# Side-chain changes in a minibinder against catechol-2,3-dioxygenase

The target was a bacterial catechol-2,3-dioxygenase.

Target sequence: MQSAETASQRPAAPVSLNHIALNVRNLDESHQFWTEVVGLQLVGEFRPQPGRPPTPRMWFYSSRGIGVHHHDLALVENPNLPPPPAEWKMWDLPIAINHIAITFPTREAWLSRLSYLQAKGVKFDRRIDHGMTHSLYVHDPNGYGVELVYDLPREVWENDIDAALNFAELRPSEGAEALIDRTDVPVFGA

Starting binder sequence: SKYTFNKYYDFDNMSKEELEEFIKEIKEDREEVEKEYTEEELIGIKALMDFHLEDAEEALSKK

Co-folded model of the target and the binder:
């Protein structure tokens, strides 16, 4: 009987991004954005401990409900960060993070969020239909792009991920048309 | 449609009479909007109008 060749087992691949920590100039300002505009829930804060070096304020956020992850986002306050650009742009901002995408559970939840934001006077930076998500871009008070999305069904993109990744269609970002979401989407690789 | 999309309304600073007129107008405009758009297109549009109506009625209740 031949023995199987033994080789060092390759490490398992990761399964997900677990959380992101962002440096922010003003924690209270960013708190309002991430809870009111994006809809995350504050779940805790890092508390200083006697005998430990001082640390900046740091607050933790998660989506709410069943299946809540312990936290998706941390905000770390640093008042010494440079001020953000006066105008957000998709490209050529002097900010290392282009954007972070936040998934809503359904198309209807996403549309309701968009409507809520218009009611609160939040400006839509861009509406883009990607090959695998439909998206609203806004930005936080530090100039980080924030993409609010819902996922299209797998059948749209799974047979030609390259075509899907290279698809982008600009949508209206103002008026009633900014709240219309077309369901007649391309299917890539069909 | 008399209702203006993309407009921030400061309902708390409206008079009772202005709120009553807004509520009447948004209800009338809702009927026209429902004729202008398909059911699929209306999902977000109706949600926005509902948010505005709710906020206006809340402000009116405080007058």
């Amino acid at each position: 009987m031949q023995s199987a060749e033994t080789a060092s087992q390759r490490p398992a691949a990761p399964v997900s991004l677990n959380h992101i920590a962002l440096n922010v100039r003003n924690l209270d300002e960013s708190h309002q954005f991430w809870t009111e505009v994006v809809g995350l829930q504050l779940v805790g804060e890092f508390r200083p401990q006697p005998g430990r070096p001082p640390t900046p304020r740091m607050w933790f956020y998660s989506s709410r409900g069943i299946g809540v992850h312990h936290h998706d986002l941390a905000l770390v306050e640093n008042p010494n960060l440079p001020p953000p650009p006066a105008e957000w742009k998709m490209w050529d901002l002097p900010i290392a993070i282009n954007h972070i995408a936040i998934t809503f559970p359904t198309r209807e939840a996403w549309l309701s969020r968009l409507s809520y934001l218009q009611a609160k006077g939040v400006k839509f930076d861009r509406r883009i239909d990607h090959g695998m998500t439909h998206s609203l871009y806004v930005h936080d008070p530090n100039g980080y792009g924030v993409e609010l999305v819902y996922d299209l069904p797998r059948e749209v993109w799974e047979n030609d991920i390259d075509a899907a990744l290279n698809f982008a269609e600009l949508r209206p970002s103002e008026g009633a048309e900014a709240l219309i979401d077309r369901t007649d989407v391309p299917v890539f690789g069909a | 449609s008399k209702y203006t999309f993309n407009k921030y309304y400061d309902f708390d600073n409206m008079s009772k009479e202005e709120l009553e007129e807004f509520i009447k107008e948004i209800k009338e405009d809702r009927e026209e909007v429902e004729k202008e758009y398909t059911e699929e297109e209306l999902i977000g549009i109706k949600a926005l109008m509902d948010f505005h109506l709710e906020d206006a009625e809340e402000a009116l209740s405080k007058k």

All structures and binding effects reported here were computed by a prediction model, not measured in a laboratory.

## p.Ile45Phe

The p.Ile45Phe change, in the binder's second helix, was predicted to weaken binding relative to the starting design, which remained the running best. Like isoleucine, phenylalanine touched target Ala176 and Ile180, but binder Glu41 lost its contact with Ile180 amid other shifts. The larger ring may have disturbed the surrounding fit.

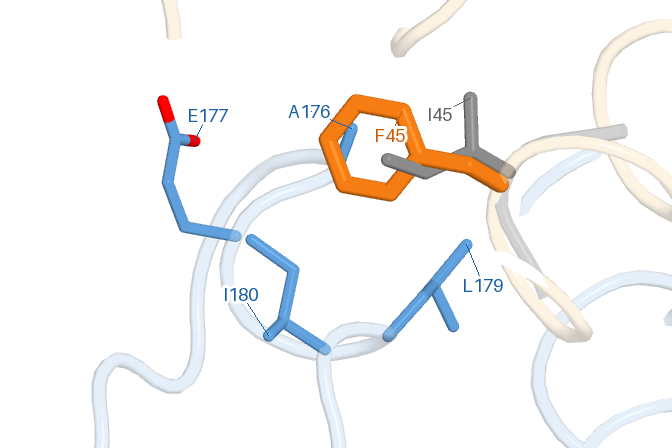
Binder p.Ile45Phe near target Ala176, Leu179 and Ile180, with the old side chain gray, the new one orange and target residues blue. Each close-up shows one of several predicted models, with close polar atoms joined by dashes; only those that persist from model to model count as bonds in the text.

## p.Leu48Gly

The p.Leu48Gly mutant ranked worse than the running best and was dropped. Leucine had rested against target Gln118, Ala119 and Leu179, whereas glycine only grazed target Ser115 and Ala119. A new hydrogen bond from binder His52 to the Ala119 backbone apparently could not offset the lost nonpolar surface.

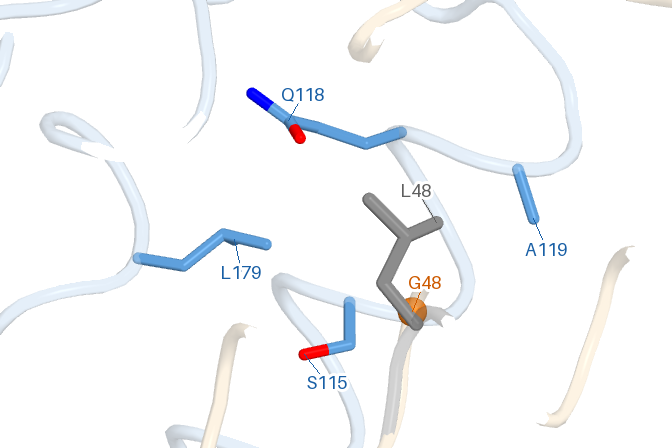
Binder p.Leu48Gly near target Ser115, Gln118, Ala119 and Leu179.

## p.Ile45Val

For p.Ile45Val, the predicted effect was strongly negative, and isoleucine was retained. The mutant could not be placed reliably on the target. Valine is one carbon smaller and may have fallen short of target Ala176 and Ile180; together with the phenylalanine result, this suggested a narrow tolerance for size and shape.

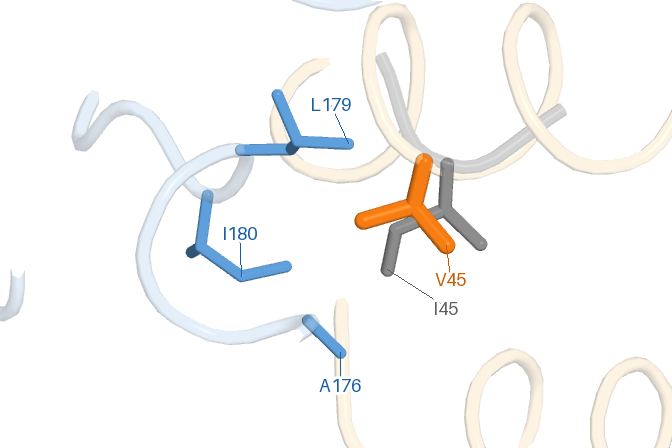
Binder p.Ile45Val near target Ala176, Leu179 and Ile180.

## p.Glu41Ser

The p.Glu41Ser mutant ranked far worse, leaving the running best unchanged. Glutamate, in the second helix, had lain against target Ile180, and with serine the binding position became uncertain. Although charged at its tip, glutamate has a nonpolar stem, which may have supplied a contact that serine could not.

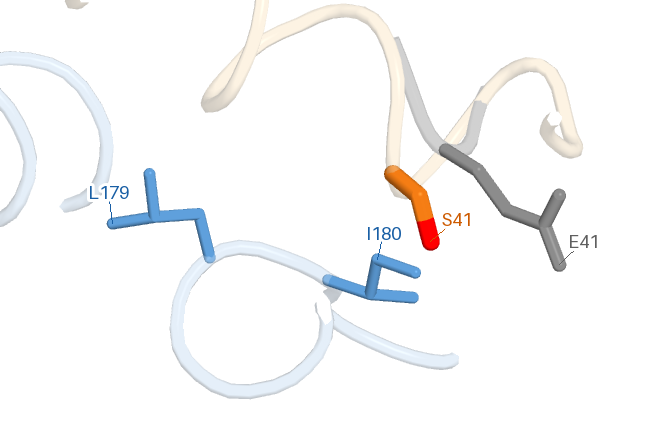
Binder p.Glu41Ser, laid onto the earlier design's pose, near target Leu179 and Ile180.

## p.Ile43Gly

Binding was predicted to weaken sharply with p.Ile43Gly, which was discarded. Isoleucine had made a hydrophobic contact with target Leu111, and no dependable complex emerged without it. Glycine removed that side chain and may also have loosened the binder's second helix.

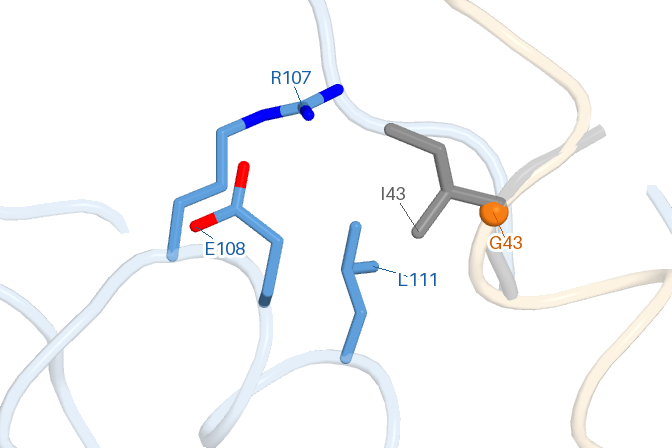
Binder p.Ile43Gly near target Arg107, Glu108 and Leu111.

## p.Glu40Arg

The predicted effect of p.Glu40Arg was negative, so glutamate stayed. This second-helix residue had formed a salt bridge with target Arg107 and touched target Thr183. Arginine kept only the Thr183 contact. Replacing an attractive charge pair with like charges probably contributed to the decline.

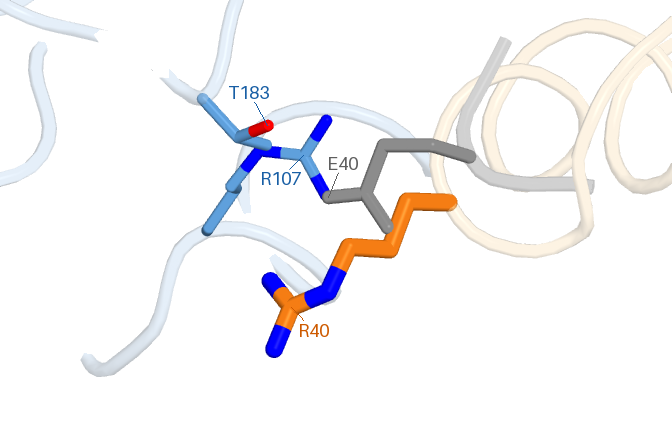
Binder p.Glu40Arg near target Arg107 and Thr183.

## p.Phe5Ile

In the binder's N-terminal loop, p.Phe5Ile ranked worse and was not kept. Phenylalanine had covered target Gly175 and Ala176, while isoleucine reached only Ala176. A flat ring may have suited these small residues better than a branched chain did.

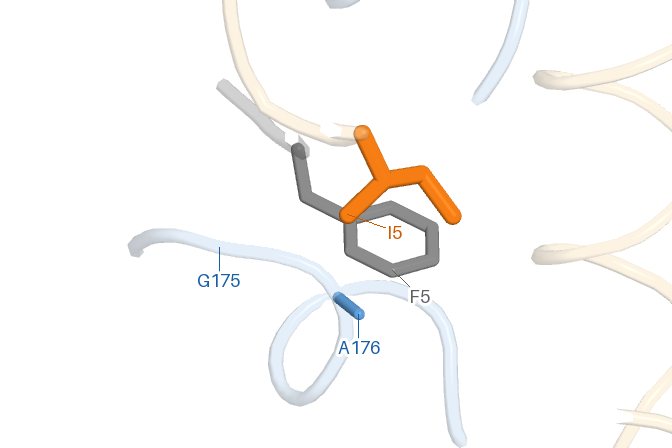
Binder p.Phe5Ile near target Gly175 and Ala176.

## p.Ile43Thr

The p.Ile43Thr change had a large negative predicted effect and was set aside. The model found no reliable arrangement for the complex. Threonine is branched like isoleucine but smaller and polar, so, as with glycine, the likely cause was too little hydrophobic surface facing target Leu111.

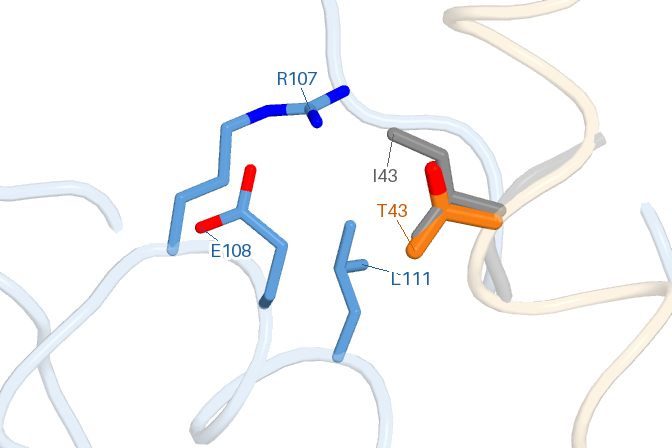
Binder p.Ile43Thr near target Arg107, Glu108 and Leu111.

## p.Glu40Leu

With p.Glu40Leu, the design ranked far worse than the running best, which stood. Leucine could not reproduce the salt bridge to target Arg107, and the mutant's placement was uncertain. Both changes tried here pointed to a preference for an acid, although charge alone did not explain why leucine fared worse than arginine.

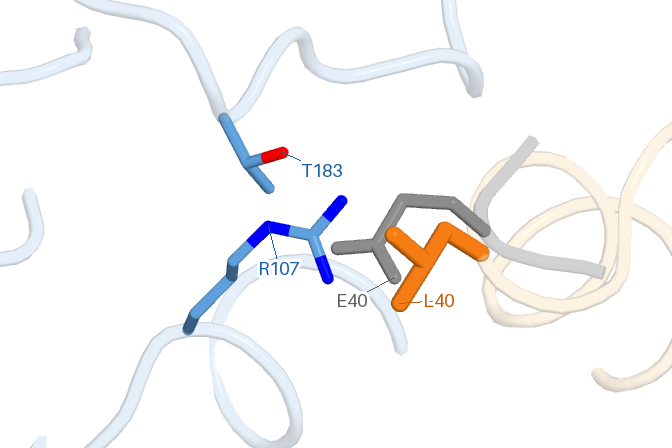
Binder p.Glu40Leu near target Arg107 and Thr183.

## p.Gly44Ile

The p.Gly44Ile change was predicted to weaken binding greatly and was not adopted. Glycine, in the second helix, had made a backbone hydrogen bond to target Ser115; the mutant gave no trustworthy binding geometry. A bulky side chain probably prevented such a close approach.

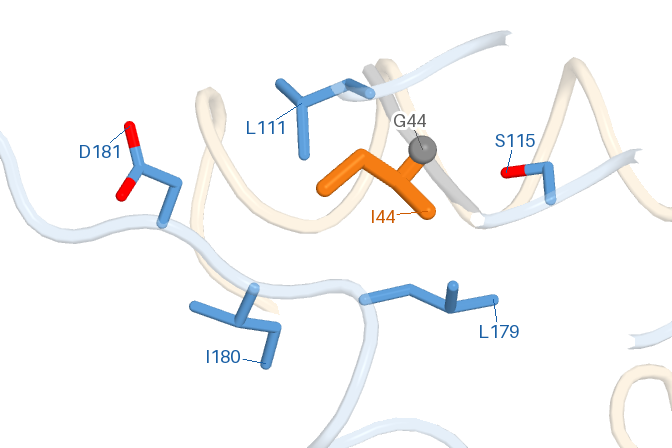
Binder p.Gly44Ile, laid onto the earlier design's pose, near target Leu111, Ser115, Leu179 and Ile180.

## p.Glu40Asp

The p.Glu40Asp mutant ranked better and became the running best. Aspartate preserved the salt bridge with target Arg107 but gave up the contact with target Thr183. The shorter, less flexible acid may have held that charge pair at less cost, though the contacts alone did not account for the gain.

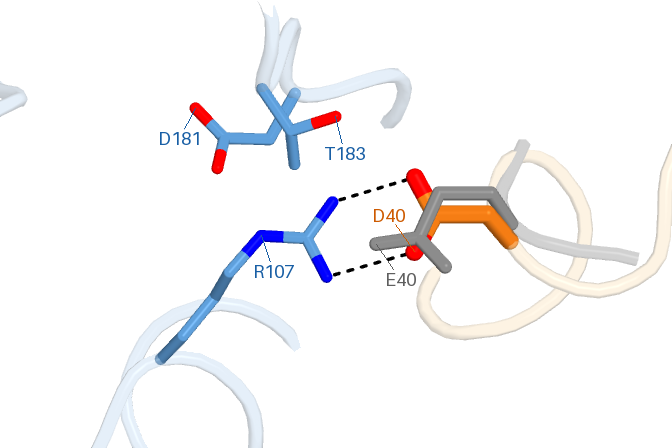
Binder p.Glu40Asp near target Arg107, Asp181 and Thr183.

## p.His52Gln

Added to Asp40 in the second helix, p.His52Gln was predicted to strengthen binding greatly and was carried forward. Histidine had sat against target Ala119, which glutamine only brushed. Elsewhere, binder Asn6 gained a hydrogen bond to the backbone of target Ala176 and left target Glu174, while binder Leu48 lost contact with target Ser115. Removing the ring may have let the binder settle differently, but these small shifts did not clearly explain so large an effect.

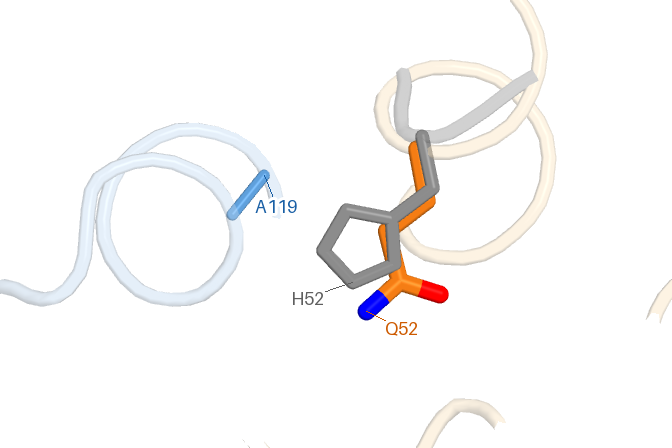
Binder p.His52Gln near target Ala119.

## p.Ile45Phe alongside Asp40 and Gln52

Retested on the new running best, p.Ile45Phe ranked far worse and was dropped. Isoleucine had contacted target Ala176 and Ile180, whereas the ring met target Leu179 and Ile180. Backbone hydrogen bonds appeared at binder Asp40 and Glu41, but binder Asn6 lost its bond to Ala176, binder Tyr8 left target Gly121, and Glu41 left Ile180. The extra bulk again seemed to disturb the wider interface.

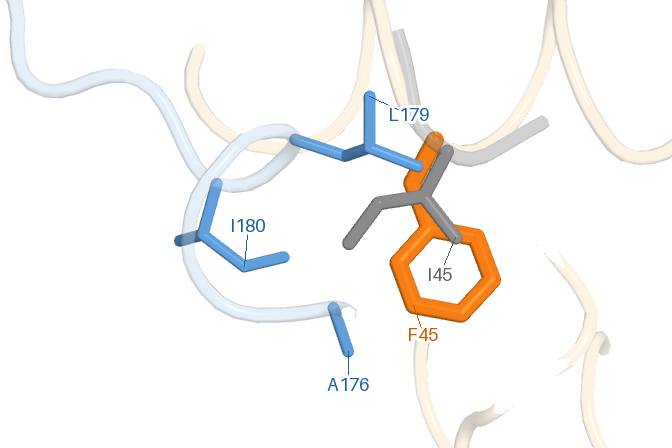
Binder p.Ile45Phe near target Ala176, Leu179 and Ile180.

## p.Glu41Tyr

A strongly negative effect was predicted for p.Glu41Tyr, so glutamate was retained. Tyrosine still touched target Ile180, but binder Tyr37 no longer did, while binder Ile43 gained a contact with target Glu108. The new ring may have displaced Tyr37. Serine and tyrosine had both removed the negative charge, so a role for charge could not be excluded.

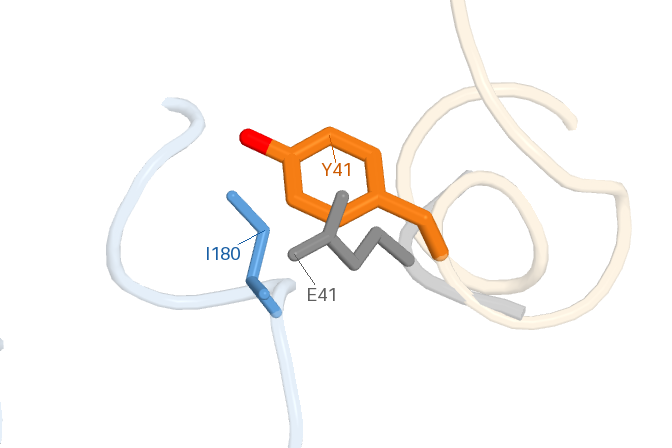
Binder p.Glu41Tyr near target Ile180.

## p.Phe51Tyr

The p.Phe51Tyr mutant ranked about level with the running best and did not replace it. Both rings, projecting from the second helix, lay against target Ser115 and Tyr116, and tyrosine added a hydrogen bond to target Ser112. That bond may only have repaid the cost of removing water from the hydroxyl group.

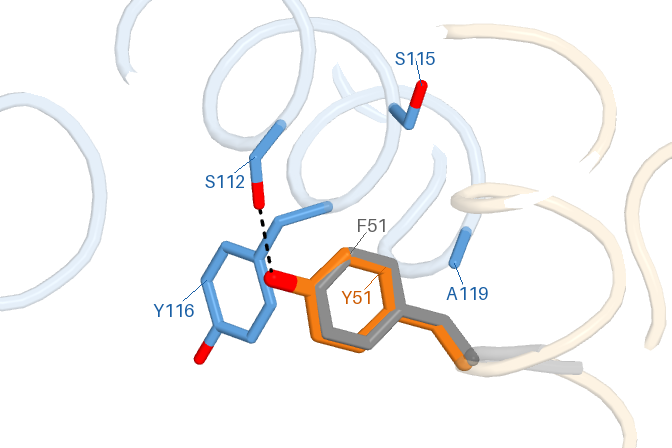
Binder p.Phe51Tyr near target Ser112, Ser115, Tyr116 and Ala119.

## p.Gly44Leu

Predicted binding weakened markedly with p.Gly44Leu, and glycine stayed. As with isoleucine, the model could not settle on a bound position. The two differently branched side chains gave similar outcomes, suggesting that bulk itself was the obstacle where the binder's backbone met target Ser115.

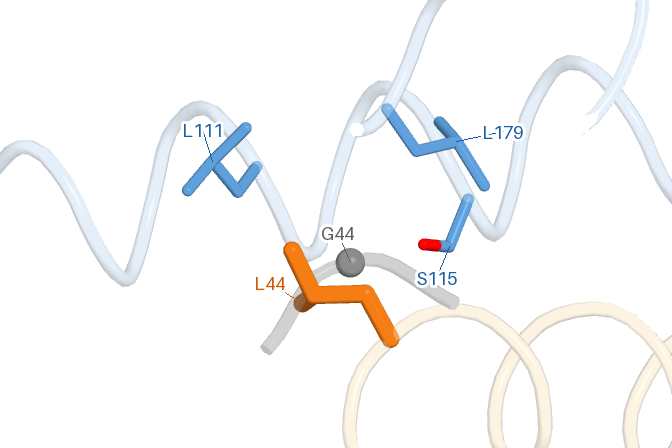
Binder p.Gly44Leu near target Leu111, Ser115 and Leu179.

## p.Leu48Pro

The p.Leu48Pro mutant ranked far worse and was discarded. Leucine had contacted target Gln118, Ala119 and Leu179, but no reliable complex was obtained with proline. Like glycine, proline lacks leucine's reach; it also cannot donate a backbone hydrogen bond and probably distorted the helix.

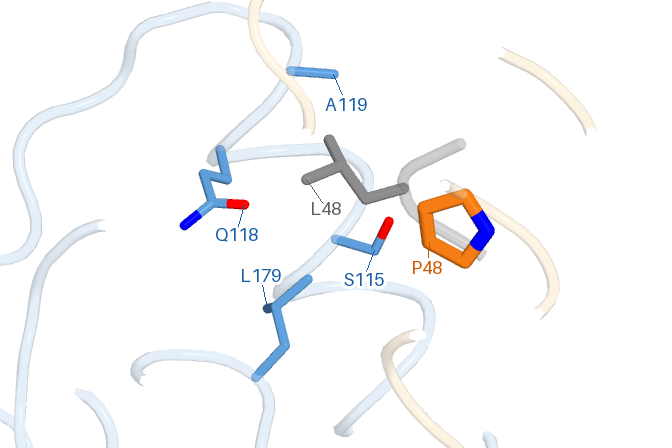
Binder p.Leu48Pro near target Ser115, Gln118, Ala119 and Leu179.

## p.Asn6Tyr

The p.Asn6Tyr change, in the N-terminal loop, was predicted to weaken binding and was not kept. Asparagine had hydrogen-bonded to the backbone of target Ala176. Tyrosine instead lay against target Gly175 and Ala176, and this surface contact was apparently a poor exchange for the polar bond.

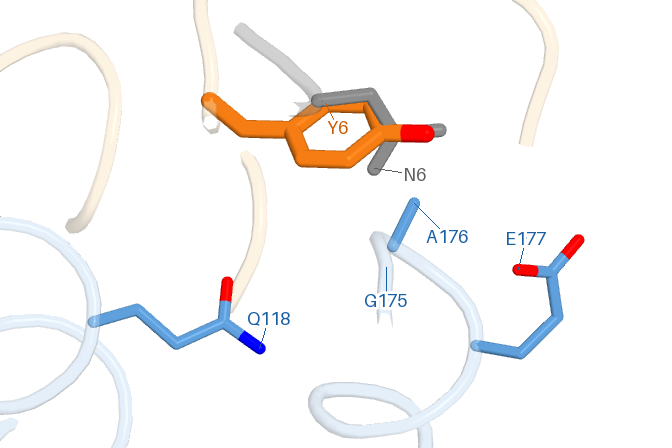
Binder p.Asn6Tyr near target Gln118, Gly175, Ala176 and Glu177.

## Final design

The best design overall carried p.Glu40Asp and p.His52Gln and ranked far better than the start. Its interface was predicted with confidence and included a salt bridge between binder Asp55 and target Lys120.

Final binder sequence: SKYTFNKYYDFDNMSKEELEEFIKEIKEDREEVEKEYTEDELIGIKALMDFQLEDAEEALSKK

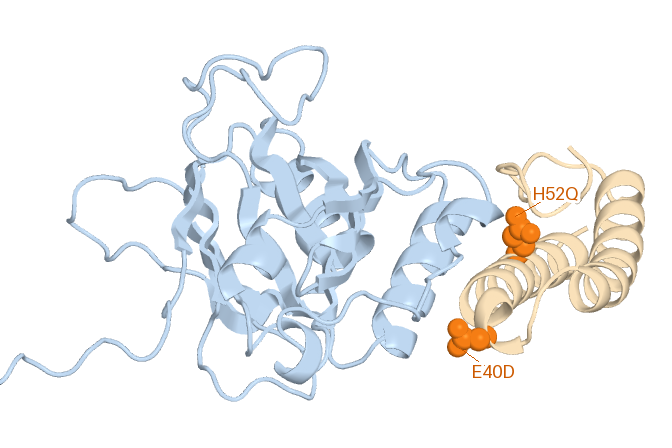
The final complex, with the target pale blue, the binder pale orange and side chains that differ from the start shown as orange spheres.

## What the predictions favored

The binder's second helix carried most of the interface. The predictions favored aspartate at position 40 opposite target Arg107, glutamate at 41 against target Ile180, and glycine at 44 beside target Ser115. Around that glycine they favored aliphatic side chains: Ile43 against target Leu111, Ile45 against target Ala176 and Ile180, and Leu48 against target Gln118, Ala119 and Leu179. Either phenylalanine or tyrosine suited binder position 51, and glutamine outranked histidine at 52. In the binder's N-terminal loop, Phe5 and a hydrogen-bonding Asn6 were preferred next to target Ala176. Binder Tyr8, Tyr37 and Asp55 also made contacts but were never varied.

The predictions argued against bulk at binder position 44, smaller side chains at 43, 45 and 48, proline within the helix, loss of the acid at 40 or 41, and aromatic rings at 6, 41 and 45.